# Minibinder mutations against a Burkholderiales S9 family peptidase

The target, an S9 family peptidase from Burkholderiales (possibly one domain of it): MVFSSPAGAQERVQRSFPADALRGALLVTDPPDVQLNAKTARLAPGARIRGANNLLVLSASLAGQKLLVHYTRDGEGLLKDVWILRTDEAARFWPASAEEAARYRFDPAAQTWTR

The starting 94-residue minibinder: QNESDDEILKKVIPQIKAIVKKLKEKEEPVSGQEAMDLAKKILDDNPALKEALKSKTFYFKFMSAASELNEEDGSGIAINLAQYLNYLVNKEDQ

The site spans target strands bearing Arg23, Leu27, Lys39, Lys66 and Leu68, and helices and loops around Thr87, Phe93 and Arg103. The binder meets it mainly through helices 2, 4 and 5. All structures and binding outcomes here are computed, not measured.

Each variant mutates the parent sequence, meaning the best binder design so far.

## Serine 64 to asparagine, asparagine 80 to histidine

Q: Do these mutations enhance predicted affinity over the parent sequence?

A: Yes, greatly, and both are kept. Position 64, in helix 4, only grazes target Ala38 with either side chain. In helix 5, Asn80 makes glancing contacts, whereas His80 packs against target Phe93, Pro95 and Glu100 and hydrogen-bonds to Glu100. A polar ring suits this mixed surface and is the likelier contributor, though the pair does not isolate it.

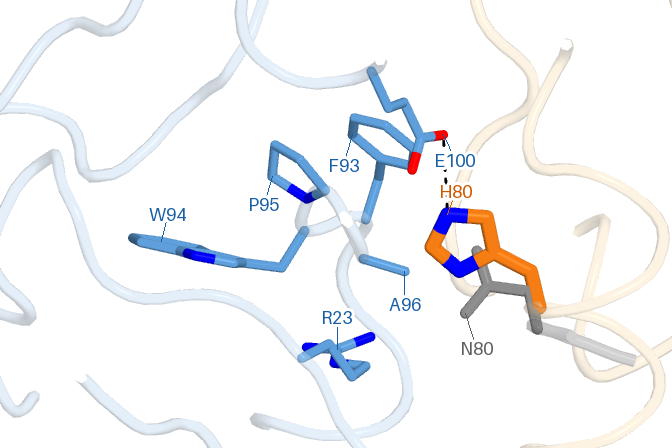
Asparagine 80 to histidine near target Phe93, Pro95 and Glu100, with the old side chain gray, the new one orange and target residues blue. Here and below, any dashes link polar atoms that lie close in one sampled model; the text goes by what most predictions agree on, which may be fewer bonds.

## Methionine 63 to histidine, histidine 80 to tryptophan

Q: Is their effect on predicted affinity positive, negative or null?

A: Strongly negative, so the parent stays. Met63, in helix 4, normally rests on target Ala38, and His80 bonds to target Glu100. The variant has no reliable modelled placement. Either new ring might fit poorly, but there are no contacts to tell which.

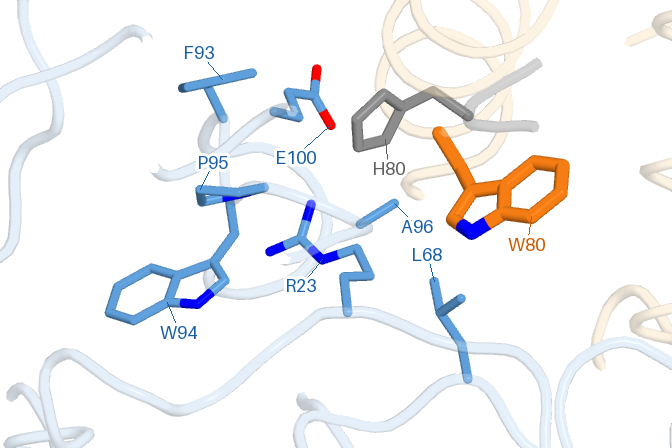
Histidine 80 to tryptophan, with target Phe93, Pro95 and Glu100.

## Serine 67 to glutamate

Q: Which is predicted to bind more tightly, this variant or the parent?

A: The variant, which becomes the parent. Ser67, in helix 4, scarcely reaches target Asn37 and Lys39. Glutamate lies against Lys39 and forms a salt bridge with it, so added reach and opposite charge probably explain the gain.

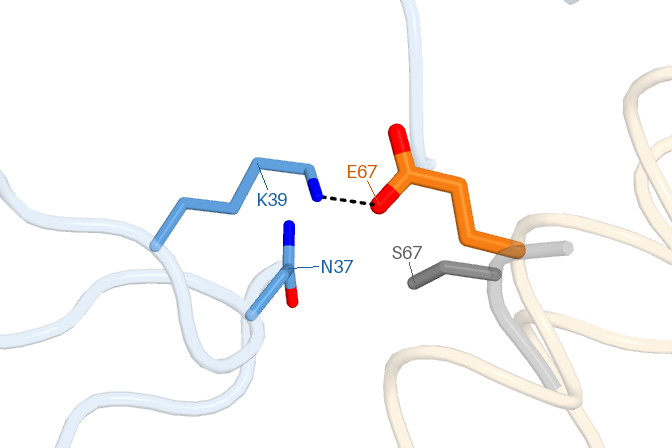
Serine 67 to glutamate, with target Asn37 and Lys39.

## Phenylalanine 60 to asparagine

Q: Is this version expected to be a better binder than the parent?

A: Yes, and it is carried forward. Phe60, in helix 4, packs against target Leu27, Gln35 and Ala38, while asparagine only brushes the last two. The contacts do not explain why less packing helps.

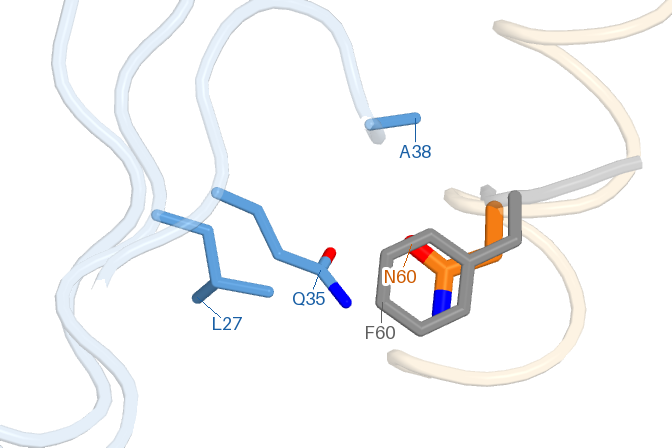
Phenylalanine 60 to asparagine, with target Leu27, Gln35 and Ala38.

## Tyrosine 87 to leucine, lysine 91 to aspartate

Q: How do these mutations alter predicted recognition of the target?

A: Recognition worsens sharply, and both are dropped. In helix 5, Tyr87 packs on target Leu68 and Ala90, and both it and Lys91 hydrogen-bond to target Thr87. Leucine keeps only the Leu68 contact, and aspartate hardly reaches Thr87. Losing the tyrosine's ring and hydroxyl is a plausible cause, but the charge reversal may also matter.

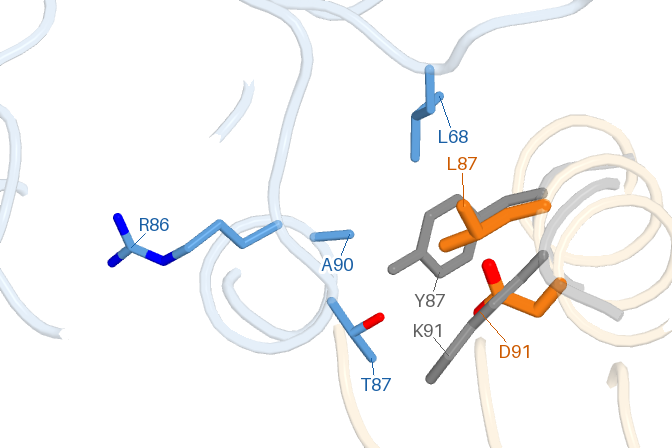
Tyrosine 87 to leucine and lysine 91 to aspartate, with target Leu68, Thr87 and Ala90.

## Glutamine 33 to histidine, serine 75 to arginine

Q: Does this variant show enhanced predicted affinity?

A: No, it is diminished, and the parent stays. His33, in helix 2, keeps the backbone hydrogen bond to target Ala91 and adds packing there. In a binder loop, Arg75 gives up serine's backbone hydrogen bond to target Arg103 and lies against that residue instead. Repulsion between the positive charges is the likelier culprit.

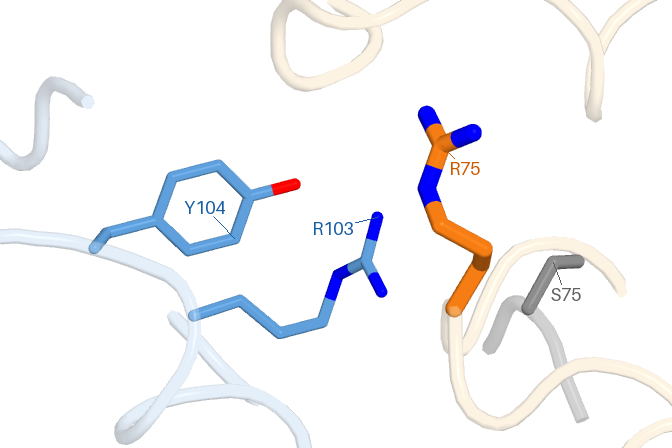
Serine 75 to arginine, with target Arg103 and Tyr104.

## Glutamine 83 to methionine

Q: Is the predicted effect on affinity positive, negative or null?

A: Positive, and the mutation is kept. Gln83, in helix 5, packs on target Gly24 and hydrogen-bonds to target Asn37. Methionine loses that bond but settles against target Arg23, Gly24 and Leu68. A flexible nonpolar chain seems to suit this strand surface better than an amide.

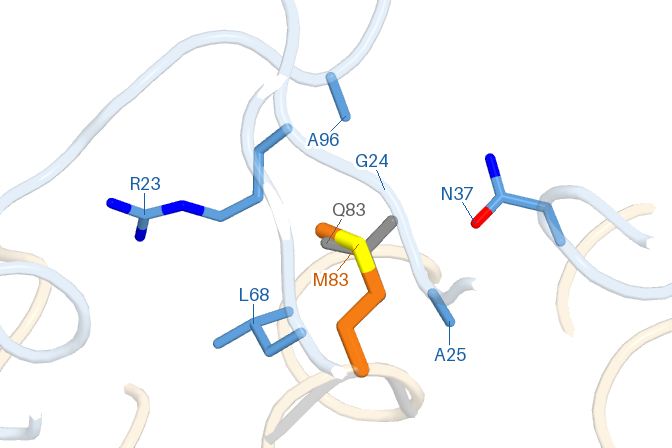
Glutamine 83 to methionine, with target Arg23, Gly24, Asn37 and Leu68.

## Methionine 83 to aspartate, asparagine 90 to proline

Q: Does the variant or the parent bind more tightly in the model?

A: The parent, by a wide margin, so it stays. Asp83 loses methionine's packing on target Arg23 and puts a charge against target Gly24 and Leu68. Pro90 largely loses asparagine's contact with target Lys66 and, lacking a backbone NH, may distort helix 5. Either could account for the drop.

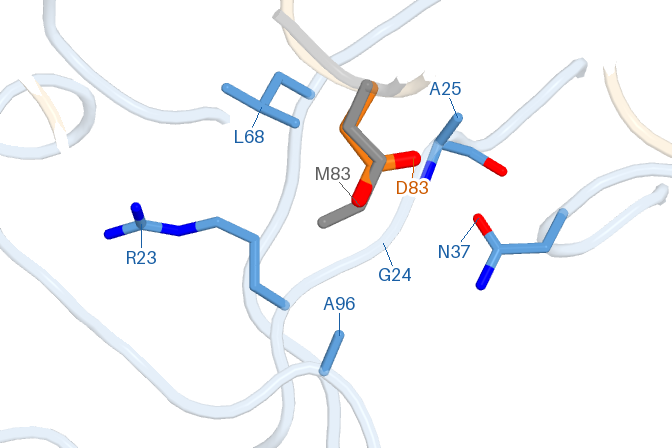
Methionine 83 to aspartate, with target Arg23, Gly24 and Leu68.

## Histidine 80 to asparagine, tyrosine 84 to histidine

Q: Is this version predicted to be a better binder?

A: No, they are on par, and the parent stays. Asn80 holds none of histidine's contacts steadily. His84, in helix 5, keeps tyrosine's hydrogen bonds to target Arg23 and the Ala90 backbone, but not its packing on Ala90. Binder Pro29, Gly32 and Gln33 gain contacts with target Phe93 and Ala91, which may offset the losses.

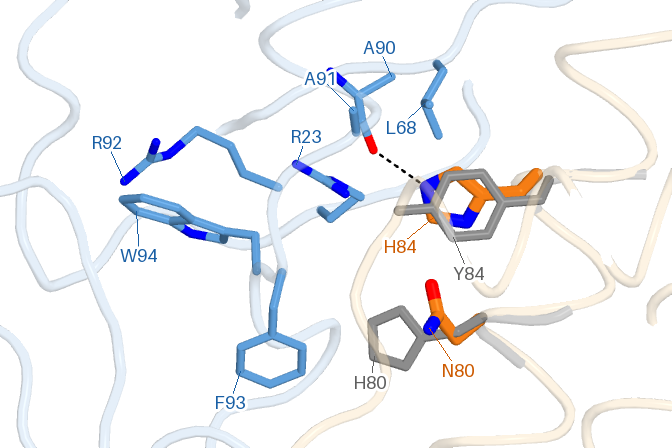
Tyrosine 84 to histidine and histidine 80 to asparagine, with target Arg23, Ala90 and Phe93.

## Tyrosine 59 to leucine, tyrosine 87 to alanine

Q: What happens to predicted recognition with these mutations?

A: It becomes far worse, and neither is kept. Tyr59, in helix 4, normally packs on target Leu27 and Lys66, while Tyr87 engages target Leu68, Thr87 and Ala90. Without them the binder finds no dependable position. Both rings may be anchors, though their shares cannot be separated.

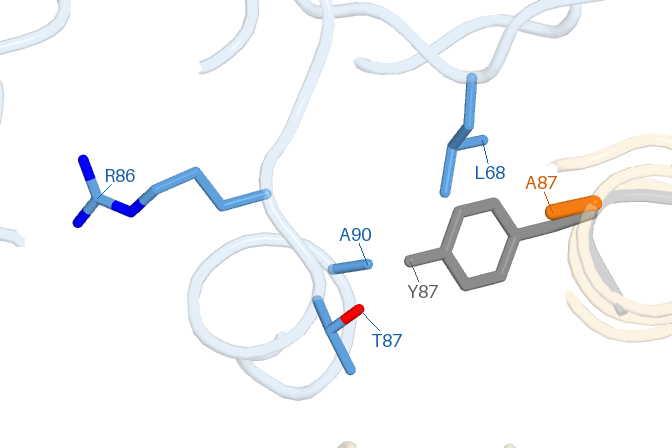
Tyrosine 87 to alanine, laid onto the parent's pose, with target Leu68, Thr87 and Ala90.

## Methionine 36 to isoleucine

Q: Does this mutation enhance predicted affinity?

A: No, it is comparable, and methionine stays. Met36, in helix 2, packs on target Ala90 and Ala91, and isoleucine on Ala91 alone. In this parent, either nonpolar side chain appears adequate.

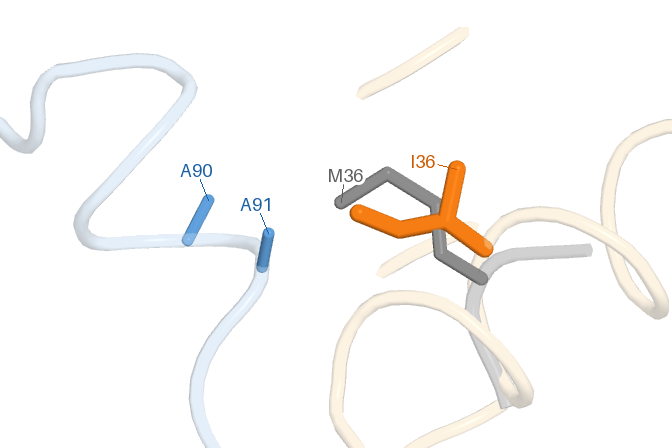
Methionine 36 to isoleucine, with target Ala90 and Ala91.

## Alanine 35 to glutamine, asparagine 90 to aspartate

Q: Is their predicted effect positive, negative or null?

A: Positive, and both join the parent. Position 35, in helix 2, goes from no steady contact to grazing target Phe93. Asp90 keeps asparagine's packing on target Lys66 and adds a salt bridge, while binder Asn86 gains packing and a hydrogen bond there. Charge pairing is the likelier explanation, although the mutations are not separated.

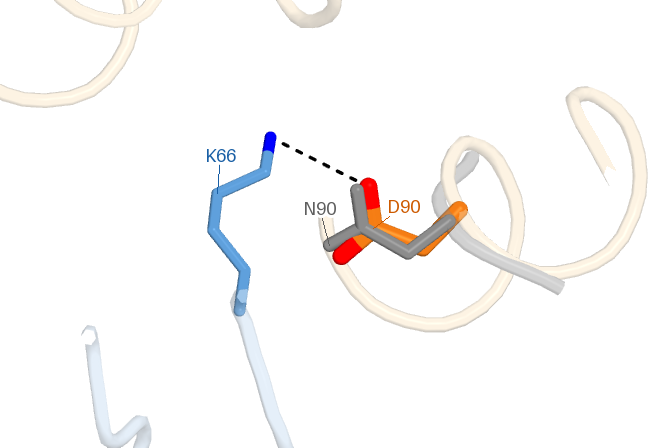
Asparagine 90 to aspartate, with target Lys66.

## Tyrosine 84 to arginine

Q: Which is expected to hold the target more tightly, variant or parent?

A: The parent, which stays. Arginine hydrogen-bonds to the backbone of target Ala90 and Arg92, but loses tyrosine's packing on Ala90. It also replaces the hydrogen bond to target Arg23 with a nearby like charge, and that repulsion probably outweighs the backbone bonds.

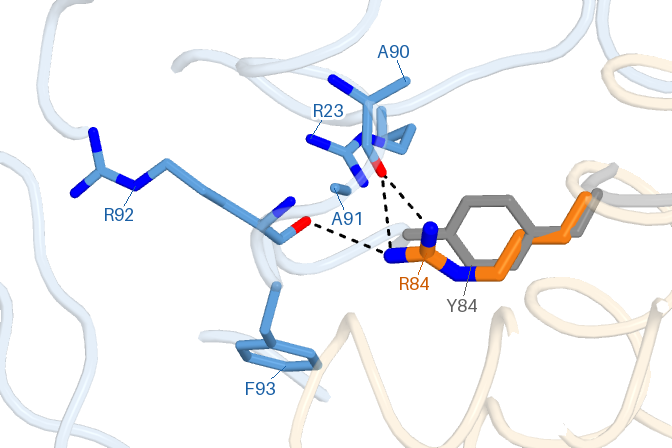
Tyrosine 84 to arginine, with target Arg23, Ala90 and Arg92.

## Tyrosine 84 to methionine

Q: Does this make a better binder, according to the prediction?

A: No, the two are about equal, and the parent stays. Methionine keeps the packing on target Ala90 but loses the hydrogen bonds to its backbone and to target Arg23. Those bonds appear dispensable, which supports charge as the trouble with arginine.

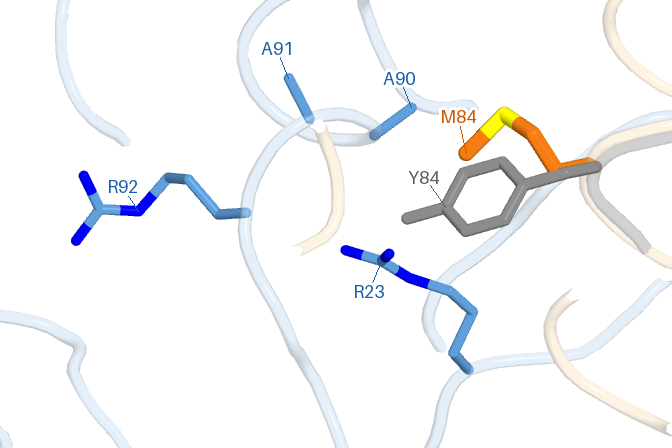
Tyrosine 84 to methionine, with target Arg23 and Ala90.

## Tyrosine 84 to methionine, lysine 91 to leucine

Q: How does this pair alter predicted recognition?

A: Recognition improves, and both are kept. Met84 now only skims target Arg23, Leu68 and Ala90, and Leu91 loses lysine's hydrogen bond to target Thr87. Because Met84 alone is neutral, the gain points to Leu91, at least alongside Met84. Its own light contact explains little, but binder Pro29 and Met36 gain packing on target Phe93 and Thr87, respectively.

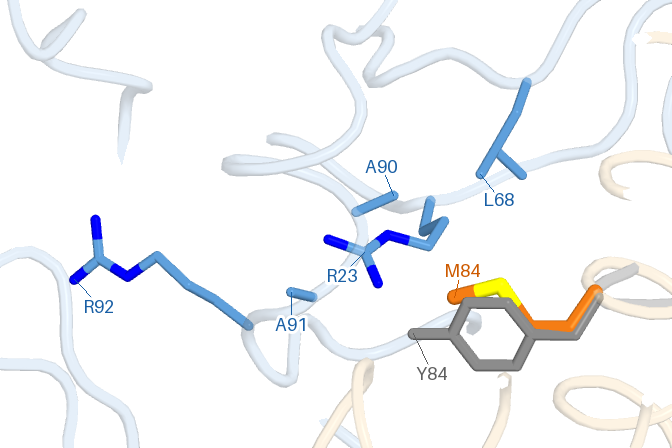
Tyrosine 84 to methionine, with target Arg23, Leu68 and Ala90.

## Methionine 36 to isoleucine, tyrosine 59 to leucine

Q: Is predicted affinity enhanced in this variant?

A: No, it is greatly diminished, and the parent stays. Ile36 keeps target Ala91 but loses Thr87, and Leu59 keeps target Lys66 but loses Leu27. Isoleucine was tolerated earlier, so suspicion falls on losing the tyrosine ring, although Met36 may matter more now that it reaches Thr87.

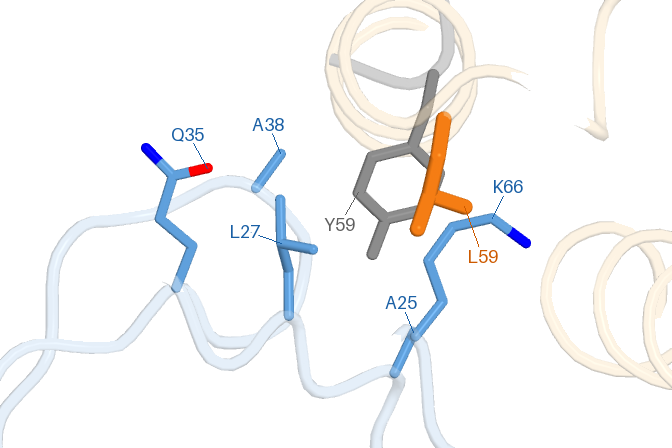
Tyrosine 59 to leucine, with target Leu27 and Lys66.

## Aspartate 90 to glutamate

Q: Is the effect on modelled affinity positive, negative or null?

A: Essentially null, so aspartate stays. Both acids pack against target Lys66 and form a salt bridge with it. Charge seems to matter more here than length.

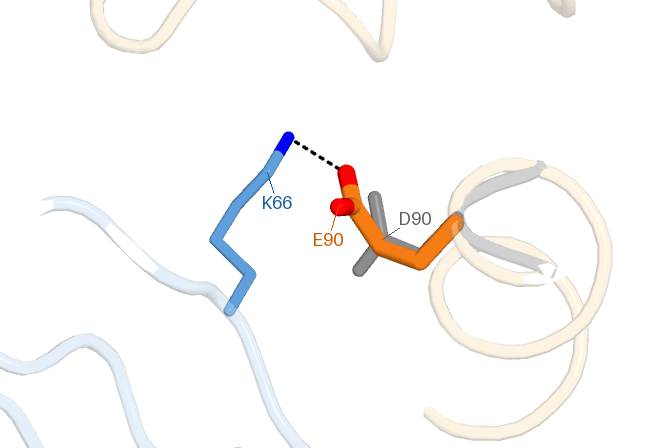
Aspartate 90 to glutamate, with target Lys66.

## Histidine 80 to asparagine

Q: Between this variant and the parent, which is predicted to bind more tightly?

A: The parent, which is retained. Asparagine still hydrogen-bonds to target Glu100 but loses histidine's packing on target Phe93, Pro95, Ala96 and Glu100. This suggests the ring contributes beyond its hydrogen bond. The same mutation was tolerated alongside His84 in an earlier parent, so its cost may depend on context.

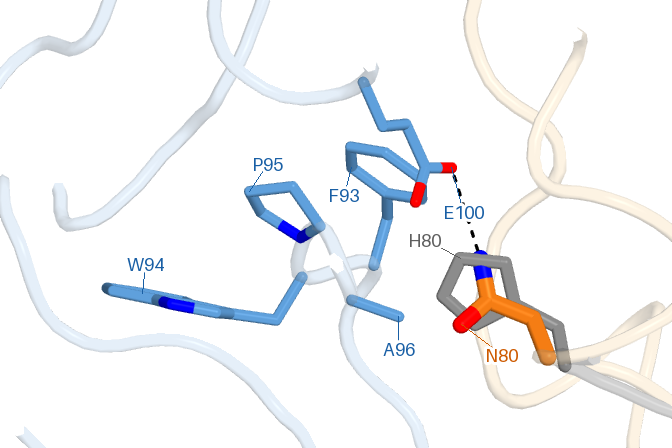
Histidine 80 to asparagine, with target Phe93, Pro95, Ala96 and Glu100.

## Glycine 32 to alanine, asparagine 64 to threonine

Q: Is this version expected to be a better binder than the parent?

A: No, a poorer one, and both mutations are dropped. Thr64, like asparagine, only grazes target Ala38. Ala32, in helix 2, packs on target Ala91, Arg92 and Phe93, but the backbone hydrogen bonds from binder positions 32 and 33 to Ala91 disappear. The added methyl group may hold the backbones apart, though threonine's part is not isolated.

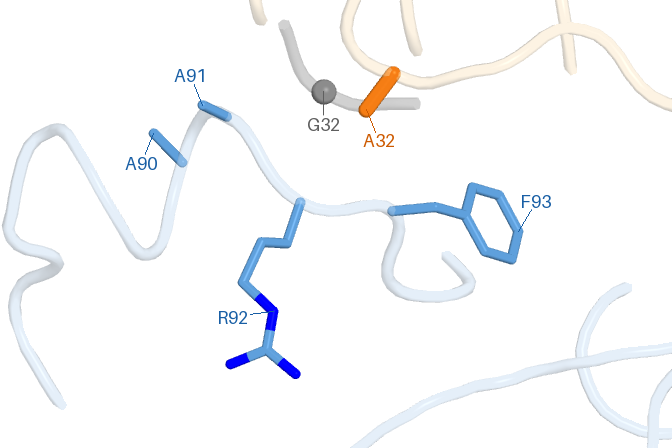
Glycine 32 to alanine, with target Ala91, Arg92 and Phe93.

## What this target wants from a binder

The best design overall is predicted to bind far better than the start, with a confidently modelled interface. Its new residues are Gln35, Asn60, Asn64, Glu67, His80, Met83, Met84, Asp90 and Leu91.

Its sequence: QNESDDEILKKVIPQIKAIVKKLKEKEEPVSGQEQMDLAKKILDDNPALKEALKSKTFYNKFMNAAEELNEEDGSGIAIHLAMMLNYLVDLEDQ

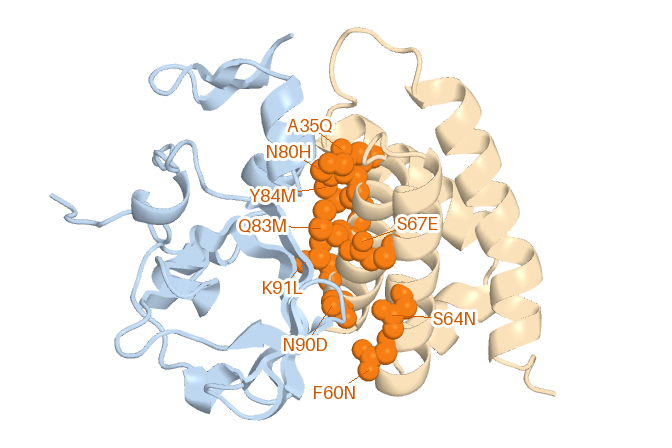
The final complex, with the target pale blue, the binder pale orange and side chains that differ from the start as orange spheres.

The predictions favor an interface carried by helices 4 and 5. Position 80 suits histidine, packing near target Phe93 and Pro95 while bonding to Glu100. Position 83 suits nonpolar methionine over target Gly24 and Leu68. Tyrosines at 59 and 87 appear worth keeping for target Leu27 and Lys66, and for Leu68 and Thr87, although each was replaced only alongside another mutation.

They also favor acids facing the target's lysines: glutamate at 67 for Lys39, and either acid at 90 for Lys66. Glycine at 32 seems to let helix 2 bond to the backbone of target Ala91. Asparagine is preferred to phenylalanine at 60, and leucine to lysine at 91 alongside Met84, for reasons the contacts leave unclear.

The predictions disfavor positive charge beside target arginines, at 84 near Arg23 and probably at 75 near Arg103. On the weaker evidence of paired mutations, they also argue against histidine at 63, tryptophan at 80, aspartate at 83 or 91, and proline at 90.